A methionine on a helix, together with a nearby proline and leucine, forms a small nonpolar patch amid glutamates and arginines on the target, a TIGR01244 family phosphatase. Here we rank a series of nanobody variants against that site. Every structure and binding effect described is computed rather than measured.

Target sequence: MKTITVTPRLSVAGQIDVADVADIAAAGFRILVNNRPDGEAAGQPASSAIAAAARESGLEYIEYPVGPTDFPGPDPVHYGEMLDNASGPVLAFCRSGTRSISLWVATRPREELPEALERARSLGFDLSGLGRSLMARDL

Starting nanobody: EVQLVESGGGLVQPGGSLTLSCAASGFTVSNYVMAWYRQAPGKKRELVAYISSSGTTEYMKSVKGRFTISRDNAKNSVYLQMNSLRAEDTAVYYCAAFSLRRFARYWGQGTLVTVSS

The two are predicted to dock like this:
């Protein structure tokens, strides 16, 4: 299982397996965030199965699923506060990691967007379309 | 060490134009995200425009179509061309650079733009 460090407090990953959860805890993560809706692909582990494994490993488990049509989800302000106030290192996952890092970018204060977008790009995520959308909003 | 020096600010009438310059030293501007911010009296500093290391540019809504950020690698400089200026554009304008290595933003000292009849 490959993780990509976004900040000292946040890493992102693609879909994990239930068996990966113990390794995630052993790596020092304290909070596991699922950004992927159940049922997107055949063979996708259910969020409830991952949650059970997270509980057994002592990880806090948070569900914040987003799809292509409901990004950035129902409460991005609260989500961003959770990321910023987390009690320990966070691993957020979706299908490929792209939604998870996009949520981090979308929840940054506007004045931090240039560095957030450049960080994502340096990690292989071209989020220029999201950046254009976020800069176009009235604030 | 990183240094950013803005110039080109001044007094201009509404509808006028002004070009701000930011001369950088201690790094190569094409390797950094470069941005312009502004701060009006009593207001928070706000992001005006940026140019990424790959050359992607974006603008805040109120200036899009009127302002252009650009980069001149030969002069190691970044510019903000400001056209169709309005009173609400009055602010101190700051050049900024973001270093991924240090997770730090570097600031210039600012240059004042006053748009007044």
């Amino acid at each position: 299982m490959k993780t990509i460090t976004v900040t000292p407090r946040l890493s992102v990953a693609g879909q994990i397996d239930v068996a990966d959860v113990a390794d995630i805890a052993a790596a020092g993560f304290r909070i596991l965030v699922n950004n992927r809706p159940d049922g997107e692909a055949a063979g996708q582990p259910a969020s409830s199965a991952i949650a059970a494994a997270a509980r057994e490993s002592g990880l806090e488990y948070i569900e914040y699923p987003v799809g292509p049509t409901d990004f950035p989800g129902p409460d991005p302000v609260h989500y961003g506060e959770m990321l910023d106030n987390a009690s320990g290192p966070v691993l957020a996952f979706c299908r490929s990691g792209t939604r998870s890092i996009s949520l981090w970018v979308a929840t940054r204060p506007r004045e931090e967007l240039p560095e957030a977008l450049e960080r994502a790009r340096s990690l292989g995520f071209d989020l220029s379309g999201l950046g254009r959308s976020l800069m176009a909003r009235d604030l | 060490e990183v240094q950013l020096v803005e110039s080109g600010g001044g007094l201009v009438q509404p509808g006028g134009s002004l070009t701000l310059s930011c001369a950088a030293s201690g790094f190569t501007v094409s390797n950094y995200v470069m941005a312009w911010y502004r701060q009006a009296p009593g207001k928070k500093r706000e992001l005006v425009a940026y140019i990424s290391s790959s050359g992607t540019t974006e603008y805040m809504k109120s200036v899009k179509g009127r302002f252009t950020i650009s980069r001149d690698n030969a002069k190691n400089s970044v510019y903000l061309q400001m056209n169709s200026l309005r009173a609400e554009d009055t602010a101190v304008y700051y050049c900024a650079a973001f270093s991924l290595r240090r997770f730090a933003r570097y600031w210039g000292q600012g240059t004042l733009v006053t748009v007044s009849s």

Numbering is sequential along each chain and follows no antibody scheme. The nanobody's Val33, Leu47 and Tyr50 cover the patch, made of target Pro114, Leu117 and Met135, while polar side chains engage its charged rim. Each step mutates the baseline, meaning the best design so far.

## Step 1: S53R and R105Y

The predicted interface with S53R and R105Y is far worse than the baseline's. In the starting design, Ser53 of CDR2 hydrogen-bonds to target Glu118 and Arg121, and Arg105 of CDR3 forms a salt bridge with target Glu115. The variant has no reliable pose, so explanations are inferences: arginine may crowd position 53, and tyrosine cannot supply the charge at 105.

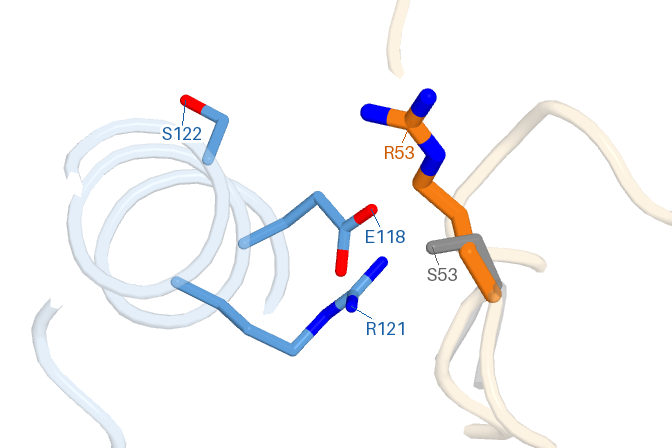
S53R is overlaid on the baseline pose, with the old side chain gray, the new one orange, and target Glu118, Arg121 and Ser122 blue. Only one of the repeated predictions is pictured each time, with dashes for its possible hydrogen bonds; some don't hold up in repeat predictions, and the text doesn't count them.

## Step 2: Y50A, E58Q and Y59T

Set against the baseline, the Y50A, E58Q and Y59T variant is far inferior in predicted binding. No dependable complex emerges. Alanine removes the ring covering the nonpolar patch, and glutamine gives up the charge that pairs binder Glu58 with target Arg132. Either loss could matter, whereas binder Tyr59 only grazes target Met135.

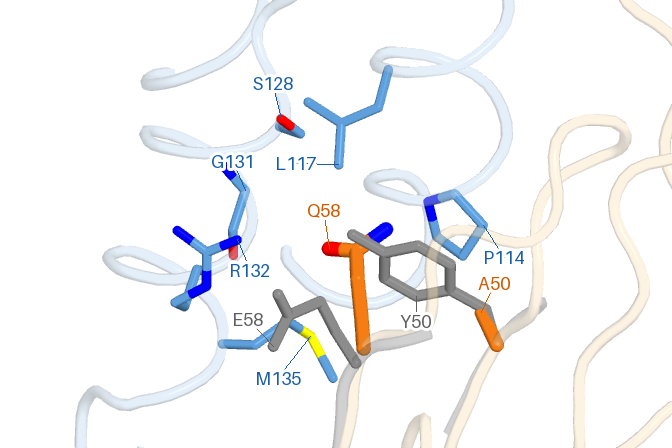
E58Q and Y50A are laid onto the baseline pose near target Pro114, Leu117, Arg132 and Met135.

## Step 3: Y50V and R105K

Taken together, Y50V and R105K are predicted to disfavor binding strongly. The nanobody's placement becomes uncertain. Valine is nonpolar but probably too short to span the patch. Lysine keeps the charge of binder Arg105, yet may not reproduce both its salt bridge and its hydrogen bond to the backbone of target Glu111.

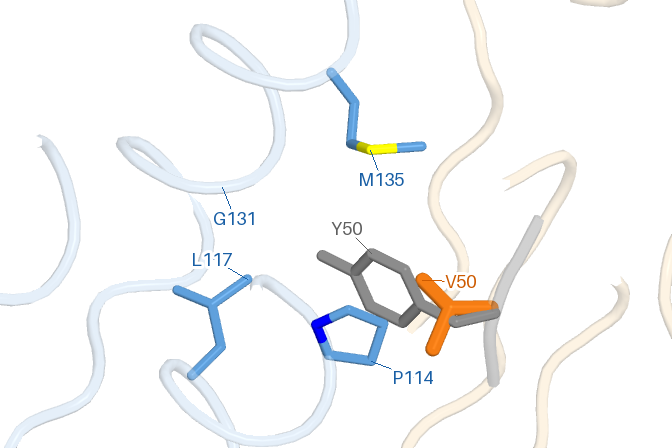
Y50V is superimposed on the baseline pose beside target Pro114, Leu117 and Met135.

## Step 4: S53D and F98Y

The computed binding outlook for S53D and F98Y is strongly negative. Aspartate at 53 might attract target Arg121, but would also face the like charge of Glu118. Tyrosine adds a hydroxyl to the CDR3 ring that rests against target Glu115. With no trustworthy pose and two changes, the cause stays open.

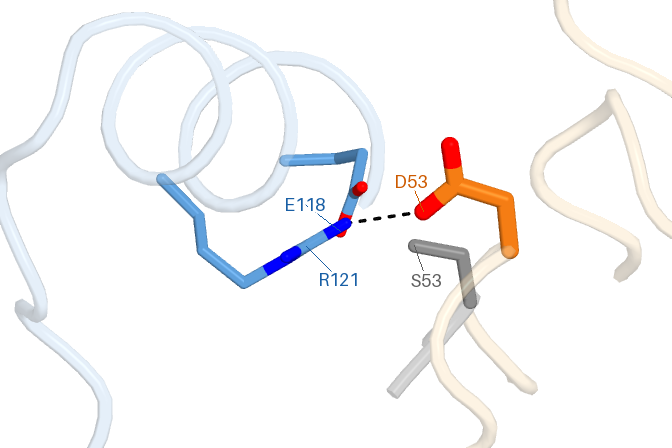
S53D is shown with target Glu118 and Arg121.

## Step 5: S52Y and R105S

With S52Y and R105S, the modelled interface is much poorer than the baseline's. Binder Ser52 only brushes target Glu118, but there may be no room for a ring in its place. Serine at 105 also forfeits the salt bridge to target Glu115. Either could explain why the variant finds no clear pose.

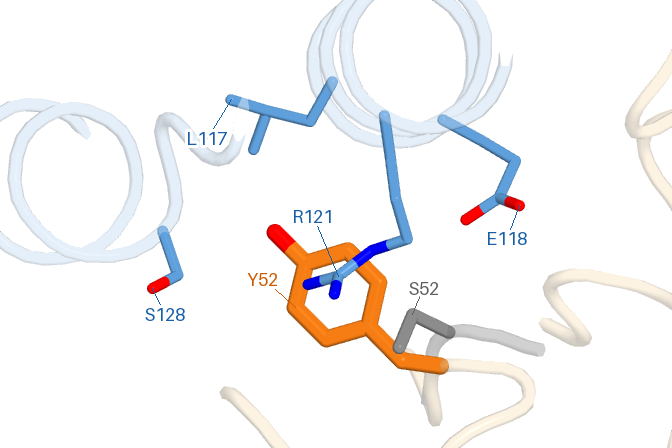
S52Y appears among target Leu117, Glu118, Arg121 and Ser128.

## Step 6: Y50D and S54W

Compared with the baseline, the Y50D and S54W variant is expected to bind far less well. Its contacts cannot be assigned reliably. Aspartate at 50 would bury a charge against the nonpolar patch, which is usually costly, and tryptophan adds considerable bulk where a serine lies against target Arg121.

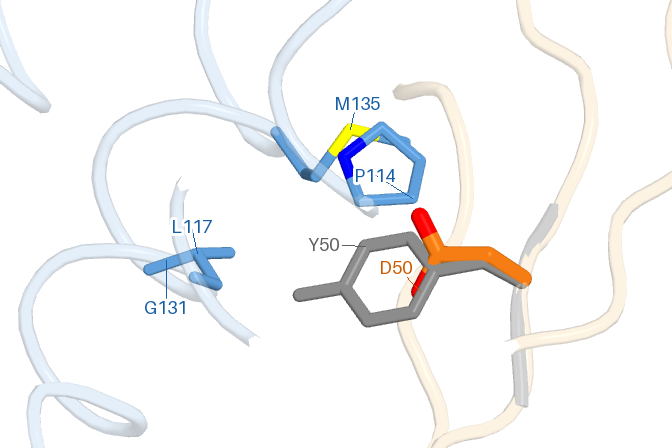
Y50D is overlaid on the baseline pose with target Pro114, Leu117 and Met135.

## Step 7: S52R and F103Y

As a pair, S52R and F103Y appear to weaken predicted binding greatly. The original residues make only glancing contact, with target Glu118 and Arg119 respectively, so lost contacts hardly explain the unsettled pose. A long cation at 52 may crowd the interface or repel target Arg121.

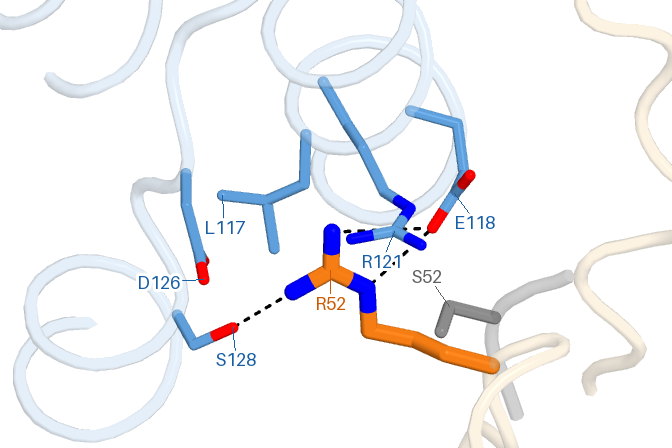
S52R is drawn with target Leu117, Glu118, Arg121 and Asp126.

## Step 8: N31S, V33I and S53R

For N31S, V33I and S53R, the binding prediction is very unfavorable. In CDR1, Asn31 has no lasting target contact, while Val33 fits against target Pro114 and Glu118. Enlarging both 33 and 53 could overfill the space around Glu118, although the model offers no firm pose to confirm this.

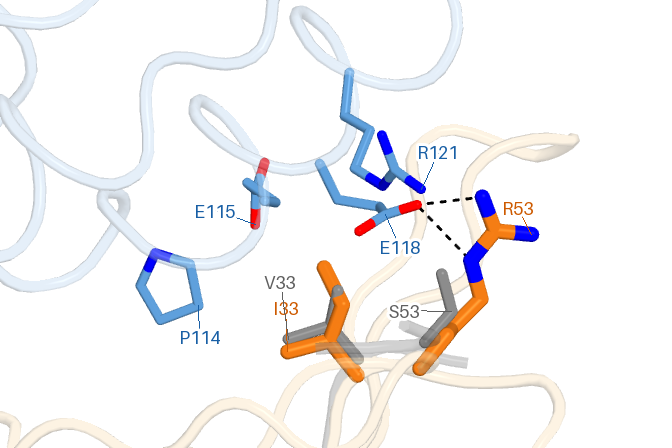
V33I and S53R are shown near target Pro114, Glu115, Glu118 and Arg121.

## Step 9: S53K and E58W

The computed interface for S53K and E58W falls far below the baseline's. Binder Glu58 lies against target Met135 and pairs with Arg132, an ionic interaction that tryptophan cannot make. Lysine at 53 would bring length and positive charge close to target Arg121. The variant adopts no well-defined position.

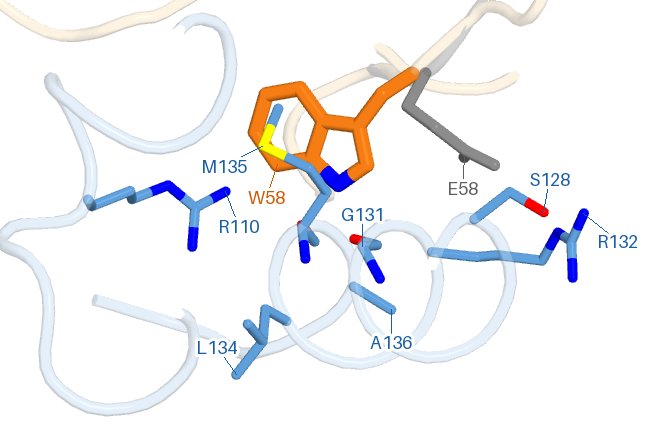
E58W is laid onto the baseline pose near target Arg132, Met135 and Ala136.

## Step 10: S52Y and R105K

Against the baseline, the S52Y and R105K variant shows greatly inferior predicted binding. Unlike step 5, this one keeps a cation available for target Glu115, yet the pose is again unresolved. Tyrosine at 52 may be enough to disrupt it, or position 105 may need arginine's guanidinium group.

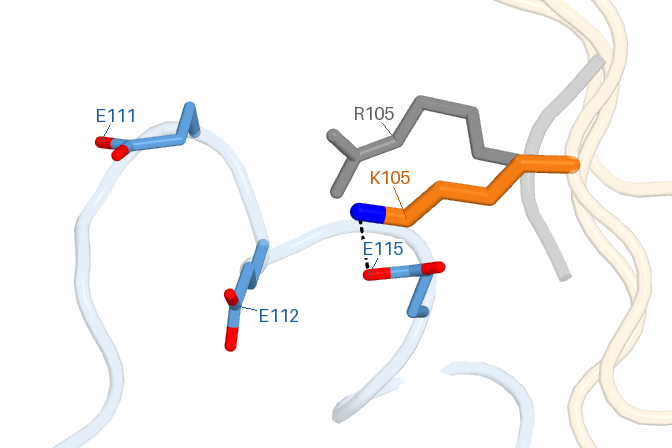
R105K appears with target Glu111, Glu112 and Glu115.

## Step 11: N31T, S54D and L100I

Together, N31T, S54D and L100I are predicted to favor binding. Binder Asp54 lies against target Arg121 as the serine does, and its negative charge plausibly helps, although no salt bridge is seen. In this model Ile100 keeps leucine's contact with target Glu118 but not with Arg119, and position 31 still has no steady partner. No single mutation can take the credit, and all three enter the baseline.

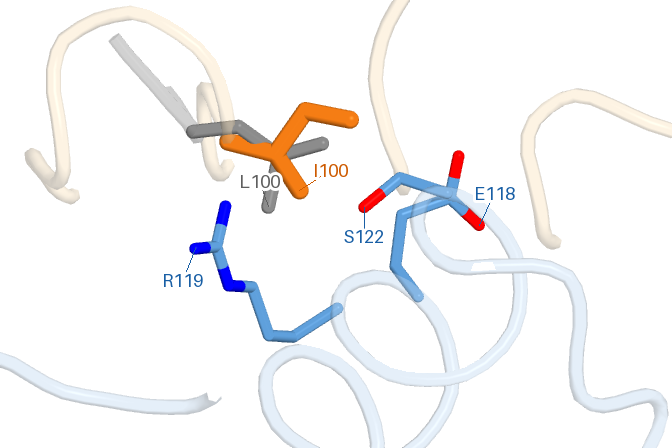
L100I is shown beside target Glu118, Arg119 and Ser122.

## Step 12: V33I and E58D

The modelled outlook for binding with V33I and E58D is sharply negative. Both changes are conservative, yet no convincing pose remains. Isoleucine adds a carbon where valine already meets target Pro114 and Glu118, and aspartate shortens the reach toward target Arg132. At least one of these positions seems sensitive to exact size.

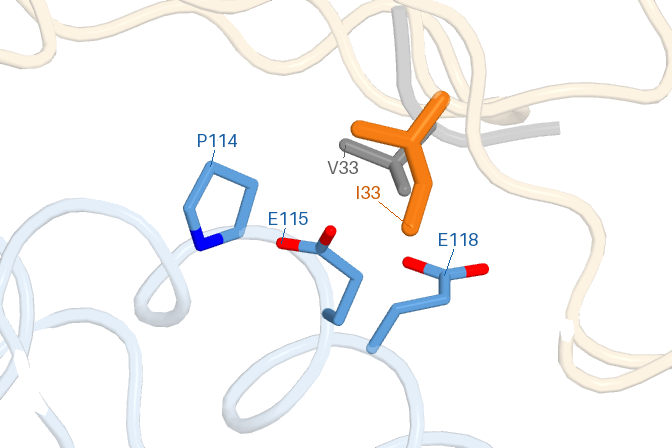
V33I is drawn with target Pro114, Glu115 and Glu118.

## Step 13: Y50F and F98W

The predicted interface with Y50F and F98W is better than the baseline's. Binder Phe50 retains the contacts with target Pro114, Leu117 and Met135, suggesting that the ring suits this patch without its hydroxyl. The larger Trp98 keeps the contact with target Glu115 and also reaches Glu118. Their contributions are not separated, and both are carried forward.

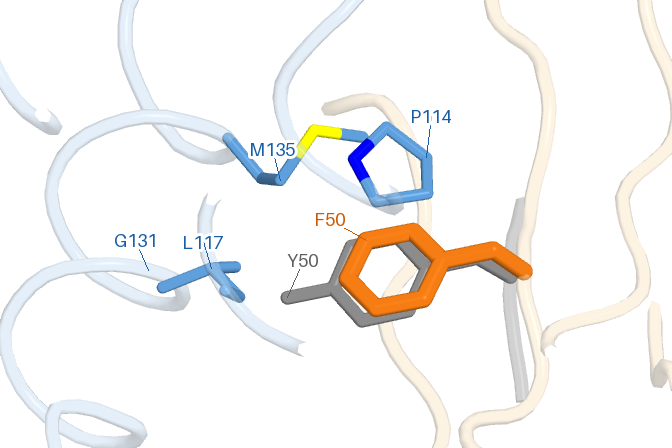
Y50F appears beside target Pro114, Leu117 and Met135.

## Step 14: W98F and F103K

Set against this new baseline, the W98F and F103K variant is superior in predicted binding. Restored Phe98 touches only target Glu115, and binder Arg105 now packs against that glutamate too, so tryptophan's extra contact seems dispensable. Binder Lys103 has no persistent target partner, and the contacts do not fully explain the gain. Both mutations are kept.

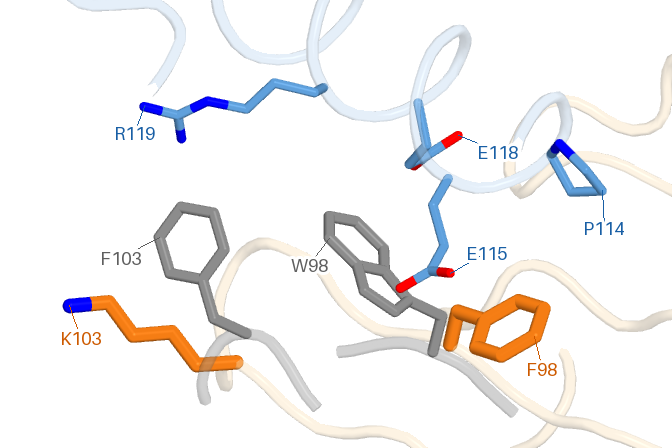
W98F and F103K are shown with target Pro114, Glu115, Glu118 and Arg119.

## Step 15: S53K, D54Y and E58D

In combination, S53K, D54Y and E58D are computed to disfavor binding heavily. Near target Arg121, they replace a hydrogen-bonding serine with a cation and remove a negative charge. They also shorten the partner of target Arg132. Any of these might account for the lack of a credible pose, and the baseline stands.

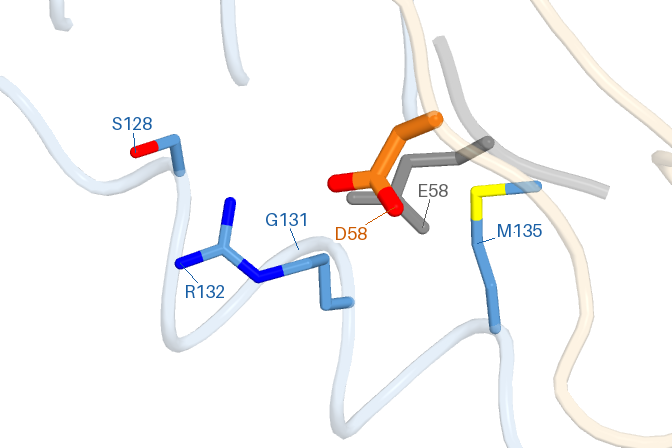
E58D is drawn near target Ser128, Gly131, Arg132 and Met135.

## The resulting design

The best design overall comes from step 14. It carries N31T, Y50F, S54D, L100I and F103K, has a confidently modelled interface, and ranks far above the start in predicted binding.

Final sequence: EVQLVESGGGLVQPGGSLTLSCAASGFTVSTYVMAWYRQAPGKKRELVAFISSDGTTEYMKSVKGRFTISRDNAKNSVYLQMNSLRAEDTAVYYCAAFSIRRKARYWGQGTLVTVSS

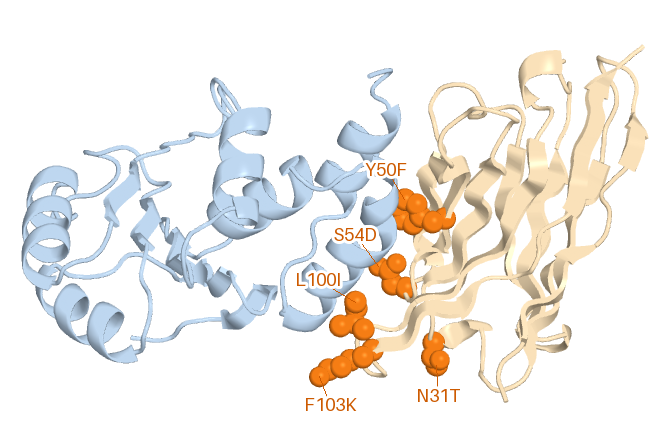
The whole final complex shows the target in pale blue and the nanobody in pale orange, with side chains that differ from the start as orange spheres.

The predictions favor a nonpolar center on the binder: an aromatic ring at 50, flanked by Val33 and Leu47, over target Pro114, Leu117 and Met135. Around it, they favor a small hydrogen-bonding Ser53 for target Glu118 and Arg121, and complementary charges, with Asp54 beside target Arg121, Glu58 paired with target Arg132, and Arg105 paired with target Glu115. In the final model, binder Phe98 packs against target Glu115, and Ile100 against target Glu118 and Arg119. The framework contributes too: Tyr37 hydrogen-bonds to the backbone of target Glu111, and Lys61 touches target Ala136 and Asp138.

The predictions argue against small or charged residues at binder position 50, bulk at 52, charged replacements at 53, and even conservative changes to Val33, Glu58 or Arg105. Because every step combines mutations, these cautions rest on recurring patterns rather than isolated effects.